The target is thioredoxin from the Bathymodiolus thermophilus thioautotrophic gill symbiont.

Target sequence: MAVLELNKSNFDDTIQKNDIVVLDFWAPWCGPCKQFAPTYDAVSEKISDVVFAKINTEDEQELGAQFQIRSIPTLMIFREQIAIFSQPGALSGADLEAVIKKAQELDMDKVREEIAKNQKDG

Starting nanobody, numbered sequentially along the chain: DVQLVESGGGLVQAGGSLRVSCAASGRTYGIYAMGWFRQAPGKEREFVAAIFWLSDSTYYADSVKGRFTISRDSAKNTVYLQMNSLKPEDTAVYYCAALNYGVDLNYRREESYAYWGQGTQVTVSS

All structures and outcomes here are computed predictions, plausible but untested by experiment.

What does G102V+Y107F do to the starting binder, whose CDR3 residues Gly102 and Tyr107 respectively graze target Phe67 and Phe78 and rest on target Gln16?

The variant is predicted to bind much more weakly, so the start remains the template, the best design so far. No reliable pose emerges. Valine may crowd the loop, or the tyrosine hydroxyl may matter.

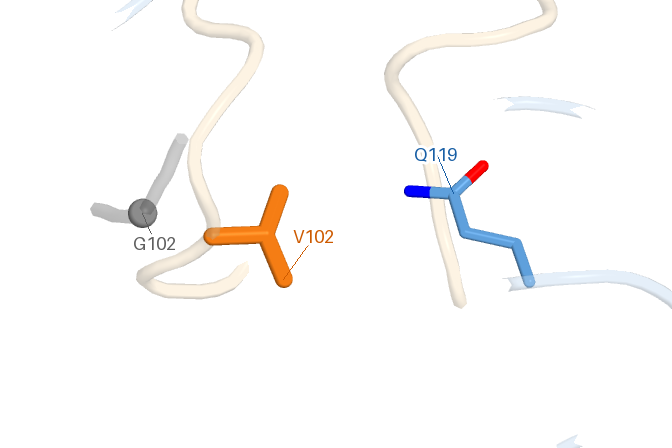
G102V is shown with target Gln119, with the old residue gray, the new one orange and the target blue. Throughout, dashed lines are the polar contacts of just the one model drawn; the text goes by what most predictions agree on, which may be fewer bonds.

Binder Asn106 hydrogen-bonds to and leans on target Gln81, while binder Glu111 brushes target Gln119. How does N106S+E111K fare?

It is predicted to bind more tightly and becomes the template. Ser106 only skims target Glu80 and Gln81, and Lys111 still just brushes Gln119, so the contacts do not explain the gain.

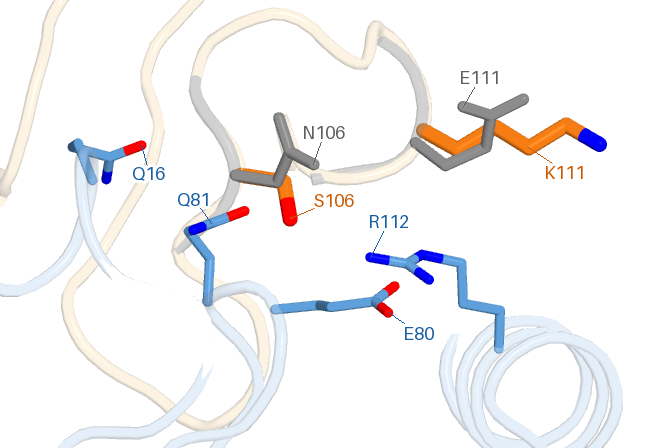
N106S+E111K is shown with target Gln16, Glu80, Gln81 and Arg112.

Binder Tyr101 lies against target Gln66 and Phe67, Leu105 against target Phe67 and Phe78, and Tyr107 against target Gln16. What follows from Y101R+L105Y+Y107H?

This step is predicted to bind far more tightly, and all three edits carry forward. Tyr105 keeps leucine's packing and its backbone hydrogen bonds to target Gln16 and Gln81. His107 adds side-chain and backbone hydrogen bonds to Gln16, while Arg101 makes only glancing contact. Elsewhere, binder Tyr29 and Tyr32 lose bonds to target Gln66 and Gln16, respectively. Histidine's polar ring and an aromatic residue against the phenylalanines plausibly help, though no edit is isolated.

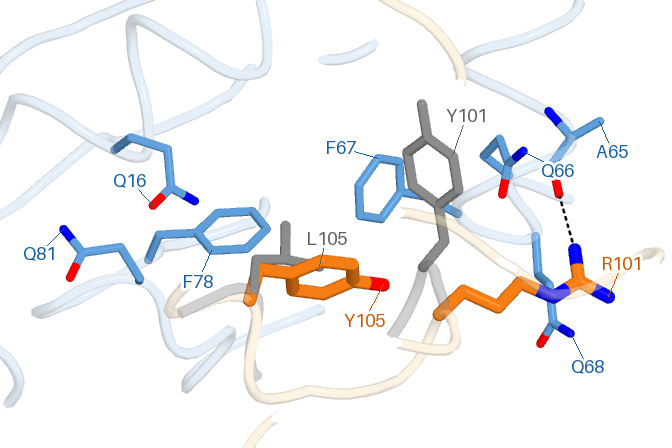
L105Y+Y101R is shown with target residues including Gln16, Gln66, Phe67 and Phe78.

In CDR1, binder Tyr32 hydrogen-bonds to target Asp12 and touches Gln66 and Phe67. With Tyr105 sitting on the target's phenylalanine pair, what does Y32A+Y105F do?

Predicted binding is much weaker, and the template stands. Phe105 retains tyrosine's contacts, but Ala32 makes no lasting ones, and binder His107 loses its backbone bond to target Gln16. Removing the ring that spans two target helices is the likelier cause.

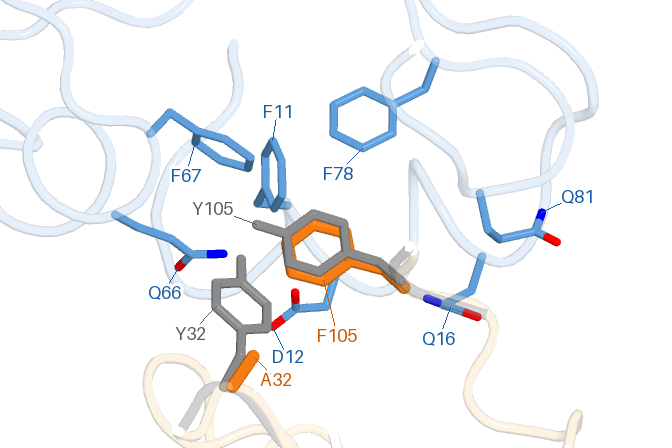
Y105F+Y32A is shown with target residues including Asp12, Gln66, Phe67 and Phe78.

What about F52K+Y59N in CDR2, where Phe52 covers target Asp12 and Gln16, and Tyr59 hydrogen-bonds to target Asp13 and touches Gln16?

The pair is predicted to bind far more weakly and is dropped. The model finds no dependable pose. Although lysine could complement the aspartates, this helix may need broad aromatic faces more than an opposite charge.

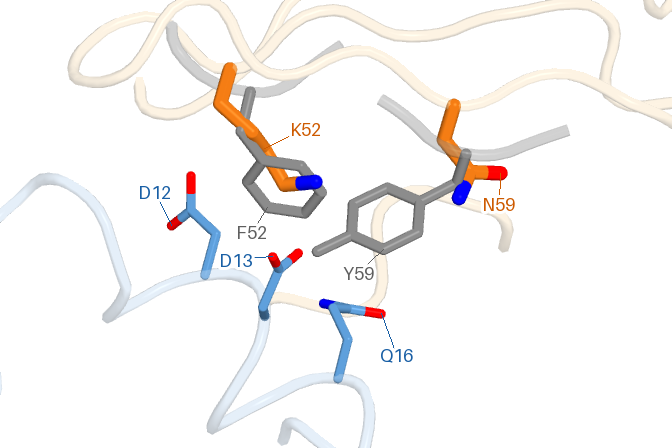
F52K+Y59N is shown with target Asp12, Asp13 and Gln16.

Binder Ser57 skims target Ser9, Asp12 and Asp13, Asp104 rests on target Ile82, and Arg109 lies against the like-charged target Arg112. What comes of S57T+D104T+R109Y?

The template stays, as this variant is predicted to bind much more weakly. Its placement is uncertain. Any relief of charge repulsion is apparently outweighed, perhaps because the branched threonines fit their loops poorly.

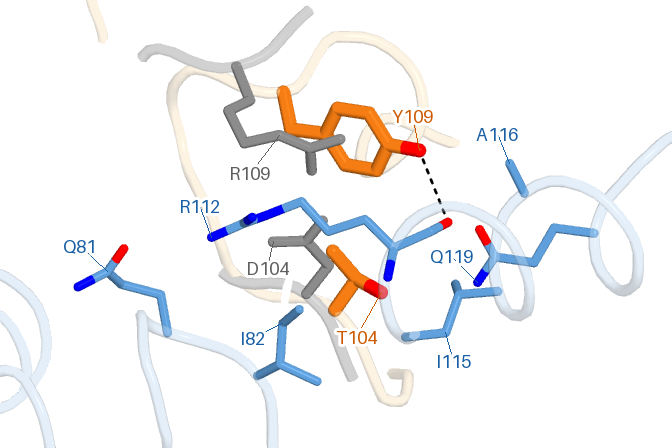
D104T+R109Y is shown with target residues including Ile82 and Arg112.

Binder Tyr32 and Ser55 hydrogen-bond to target Asp12, and Tyr59 to target Asp13. How does Y32H+S55L+Y59I compare?

Much weaker binding is predicted, and the edits are discarded. No clear pose forms. Leucine and isoleucine side chains cannot donate hydrogen bonds, so the aspartates may be left without partners.

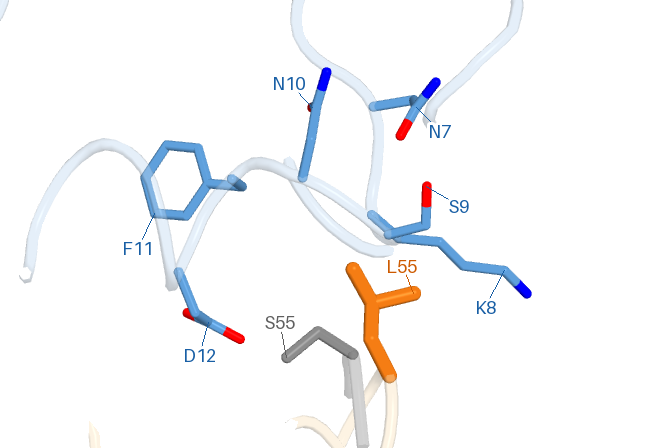
S55L is laid onto the template's pose, with target residues including Ser9 and Asp12.

Binder Tyr29 now has no stable contact, while Ser55 touches target Ser9 and bonds to Asp12. What is the effect of Y29D+S55G?

The result is predicted to bind more tightly and is the new template. Asp29 makes no stable contact either, and Gly55 merely grazes target Lys8 and Asp12. Binder Leu54 gains packing on target Phe11, and binder Ser106 trades a bond to target Glu80 for packing on Gln81. Glycine's flexibility may let Leu54 settle in, though Asp29 could also contribute.

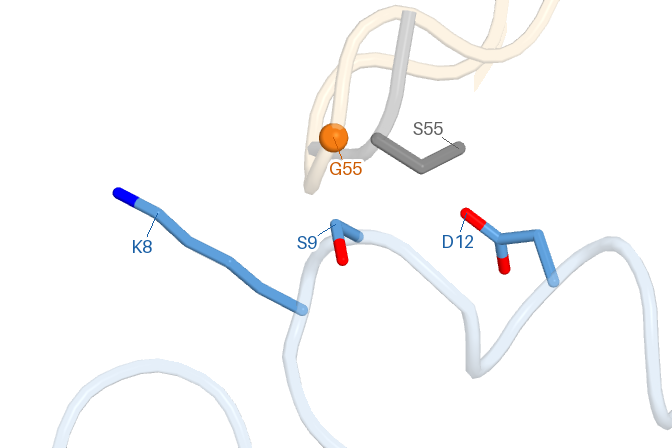
S55G is shown with target Lys8, Ser9 and Asp12.

Binder Leu54 nestles among target Lys8, Phe11, Glu62 and Leu63, Arg101 rests on target Gln66, and Tyr105 on target Phe67 and Phe78. Where does L54P+R101Q+Y105R lead?

It is predicted to bind far more weakly and is set aside. The binder docks differently, with Pro54 on target Phe85, Leu91 and Val99, Gln101 on target Ile84, and Arg105 on target Met76, Ala83 and Ser86. Disturbing both hydrophobic anchors probably undoes the original fit.

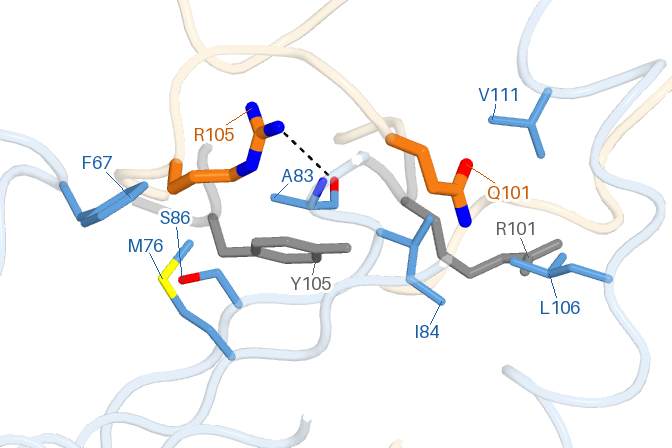
Y105R+R101Q is shown with the old binder laid onto the new pose, with target residues including Met76, Ile84 and Ser86.

What happens with R101S+D104F+K111H, given that Arg101 meets target Gln66, Asp104 meets target Ile82 and Lys111 just reaches target Gln119?

Modelled binding weakens sharply, leaving the template unchanged. Without a trustworthy pose the cause is unclear, but phenylalanine may be too bulky for position 104 despite the hydrophobic neighbour.

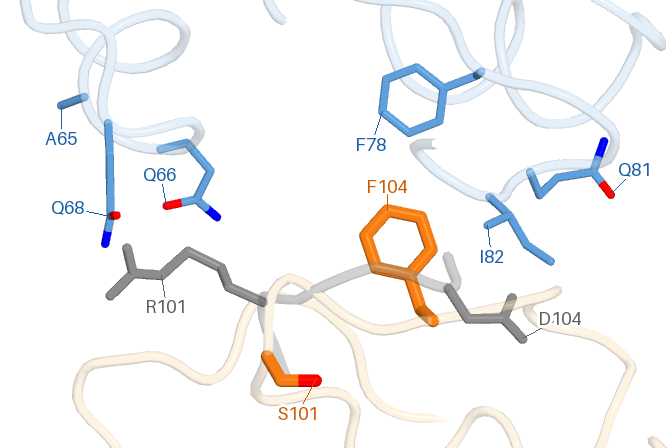
D104F+R101S is laid onto the template's pose, with target residues including Gln66 and Ile82.

Binder Tyr32 spans target Asp12, Gln66 and Phe67, and Leu54 covers target Phe11 and Leu63. How does Y32D+L54A turn out?

This design is predicted to bind much more weakly and is not kept. The pose shifts, with Asp32 only grazing target Gln66, and Ala54 target Lys8, Glu62 and Gln66. Both seem too short to pack, and Asp32 may also repel target Asp12.

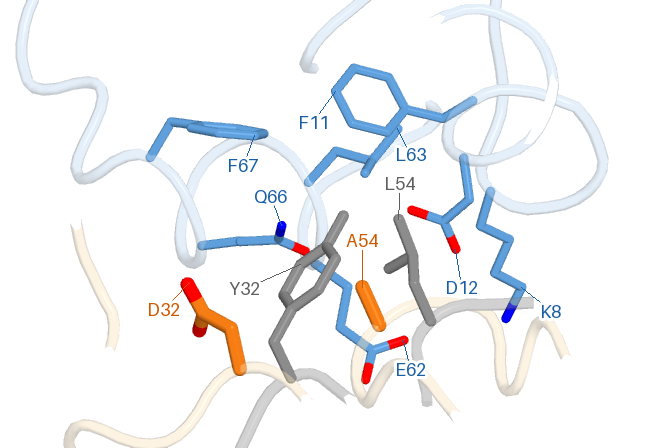
L54A+Y32D is shown with target residues including Phe11, Asp12, Leu63 and Gln66.

What of L54M+R101Y, which replaces the leucine on target Lys8, Phe11, Glu62 and Leu63 and the arginine on target Gln66?

The prediction is for far weaker binding, so the template holds. The restored Tyr101 still meets Gln66, while Met54 packs against target Lys8, Leu63 and Gln66 but not Phe11 or Glu62. Leucine's branched shape may matter, as may arginine at 101.

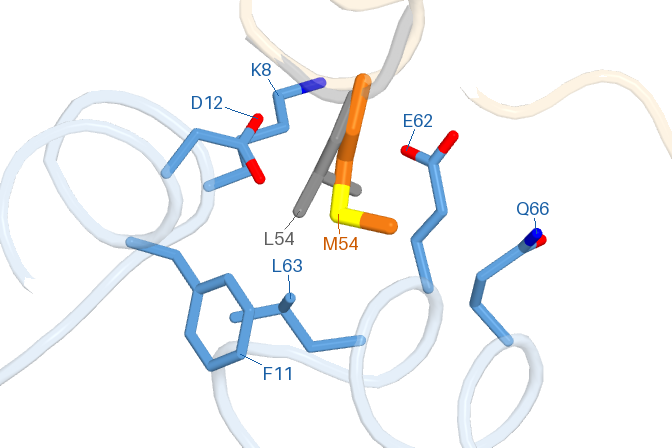
L54M is shown with target residues including Lys8, Phe11, Leu63 and Gln66.

With binder Leu54 on target Phe11 and Leu63, Arg101 on target Gln66 and Asp104 on target Ile82, what does L54W+R101L+D104Y bring?

The variant is predicted to bind much more weakly and is dropped. The model cannot place it reliably. Large rings at 54 and 104 may overfill their sites.

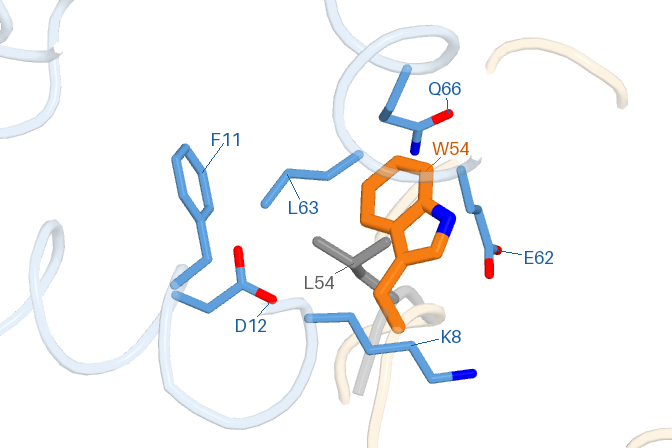
L54W is laid onto the template's pose, with target residues including Phe11 and Leu63.

Binder Val103 pairs its backbone with target Ala83 and touches Ile115, while Ser106 leans on target Gln81. How does V103A+S106A do?

Binding is expected to be far weaker, and the template remains. Ala103 keeps the backbone bond but packs against Ala83 instead of Ile115, and Ala106 only skims target Glu80 and Gln81. Binder Tyr32 loses target Asp12 and Phe67, as binder Ser57 takes up Asp12. Trimming CDR3 may therefore unsettle the other loops.

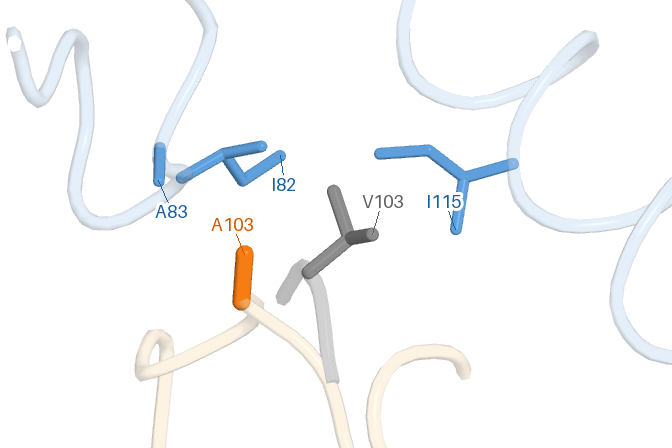
V103A is shown with target Ile82, Ala83 and Ile115.

What does V103D+Y105F do, replacing the valine on target Ile115 and the tyrosine on target Phe67 and Phe78?

It is predicted to bind more weakly and is not adopted. Asp103 holds the backbone bond to target Ala83 but leaves Ile115. Phe105 adds target Phe11, Ile15 and Gln81 to its packing, yet binder Tyr32 again loses target Asp12 and Phe67. The extra packing seemingly cannot repay those losses.

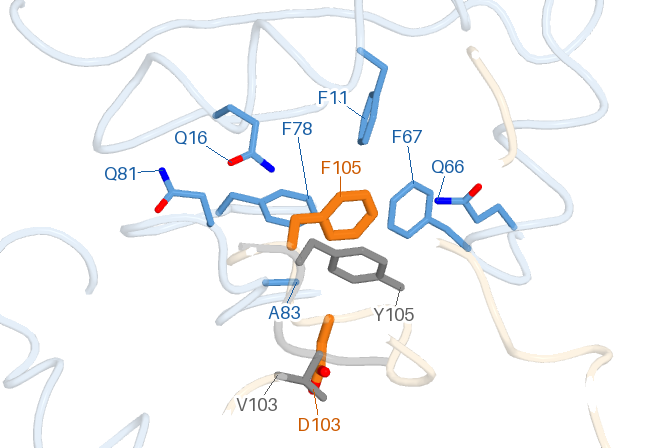
Y105F+V103D is shown with target residues including Phe11, Phe67, Phe78 and Ala83.

Binder Ser57 lightly touches target Ser9, Asp12 and Asp13, and Tyr105 covers the target's phenylalanine pair. What results from S57T+Y105E?

The template is retained, since this step is predicted to bind far more weakly. No convincing pose appears. A carboxylate against aromatic rings is probably costly, although S57T is never tested alone.

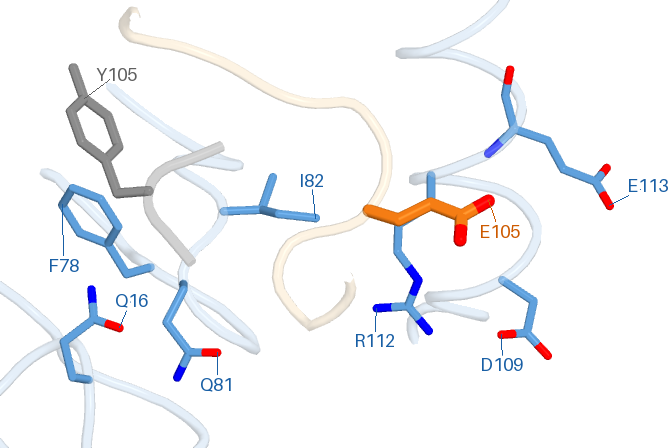
Y105E is laid onto the template's pose, with target residues including Gln16, Phe78 and Gln81.

How does L54T+R101N fare, given Leu54's contacts with target Lys8, Phe11, Glu62 and Leu63, and Arg101's with target Gln66?

Weaker binding is predicted, so neither edit is kept. Thr54 retains Lys8 and Leu63 and hydrogen-bonds to Gln66, but loses Phe11 and Glu62. Asn101 only brushes target Ile115 and Gln119, and binder Tyr32 loses target Asp12 and Phe67. The new bond may partly offset the lost packing.

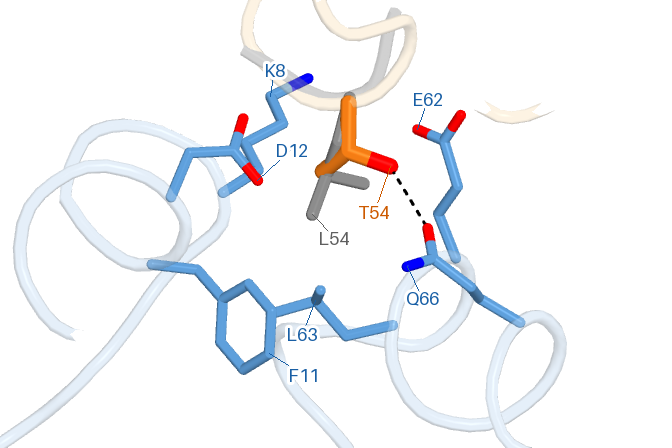
L54T is shown with target residues including Lys8, Leu63 and Gln66.

Binder Asp104 and Ser106 rest on target Ile82 and Gln81, respectively. What follows from D104F+S106E?

The pair is predicted to bind much more weakly and is discarded. The pose is unresolved. Bulk at 104 may again interfere, and Glu106 may repel target Glu80.

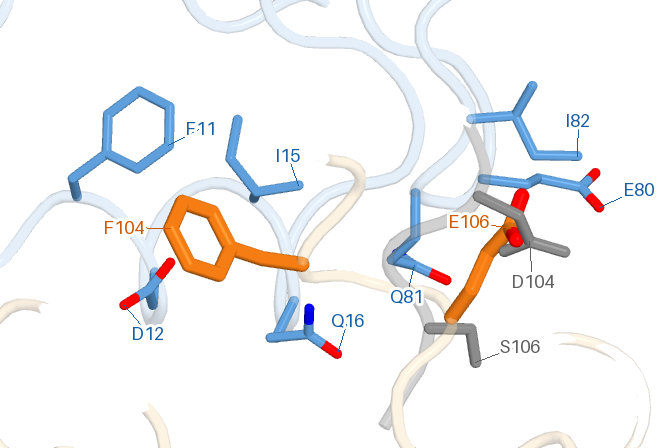
D104F+S106E is laid onto the template's pose, with target residues including Glu80, Gln81 and Ile82.

The best design is the template from the eighth step, carrying Y29D+S55G+Y101R+L105Y+N106S+Y107H+E111K. It is predicted to bind far more tightly than the start, with a confidently modelled interface.

Final sequence: DVQLVESGGGLVQAGGSLRVSCAASGRTDGIYAMGWFRQAPGKEREFVAAIFWLGDSTYYADSVKGRFTISRDSAKNTVYLQMNSLKPEDTAVYYCAALNRGVDYSHRREKSYAYWGQGTQVTVSS

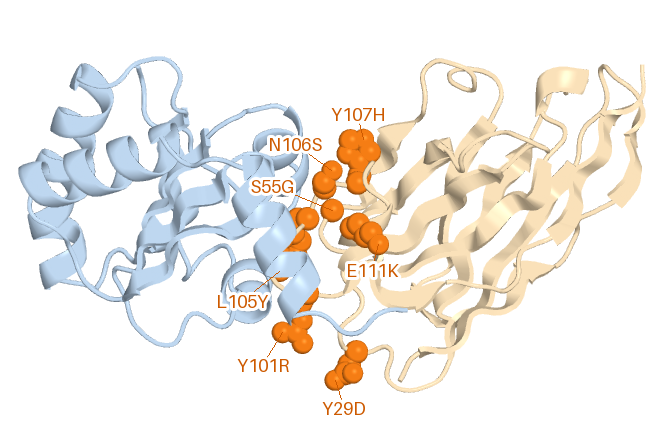
The final complex shows the target in pale blue and the binder in pale orange, with side chains that differ from the start as orange spheres.

Against this target, the predictions favor a CDR3 whose backbone at 103 and 105 pairs with target Ala83 and Gln81. Its preferred side chains are a hydrophobic valine at 103 for target Ile115, an aromatic tyrosine at 105 for target Phe67 and Phe78, and a hydrogen-bonding histidine at 107 for target Gln16, alongside Arg101 and small polar residues at 104 and 106. In the other binder loops, they favor aromatic Tyr32, Phe52 and Tyr59 around target Asp12, Asp13 and Gln16, and Leu54, followed by glycine, against target Phe11 and Leu63.

They disfavor removing those aromatics, changing leucine's size or shape at 54, putting a charge at 105 or adding a large ring at 104. Because every step combines edits, each of these preferences remains an inference.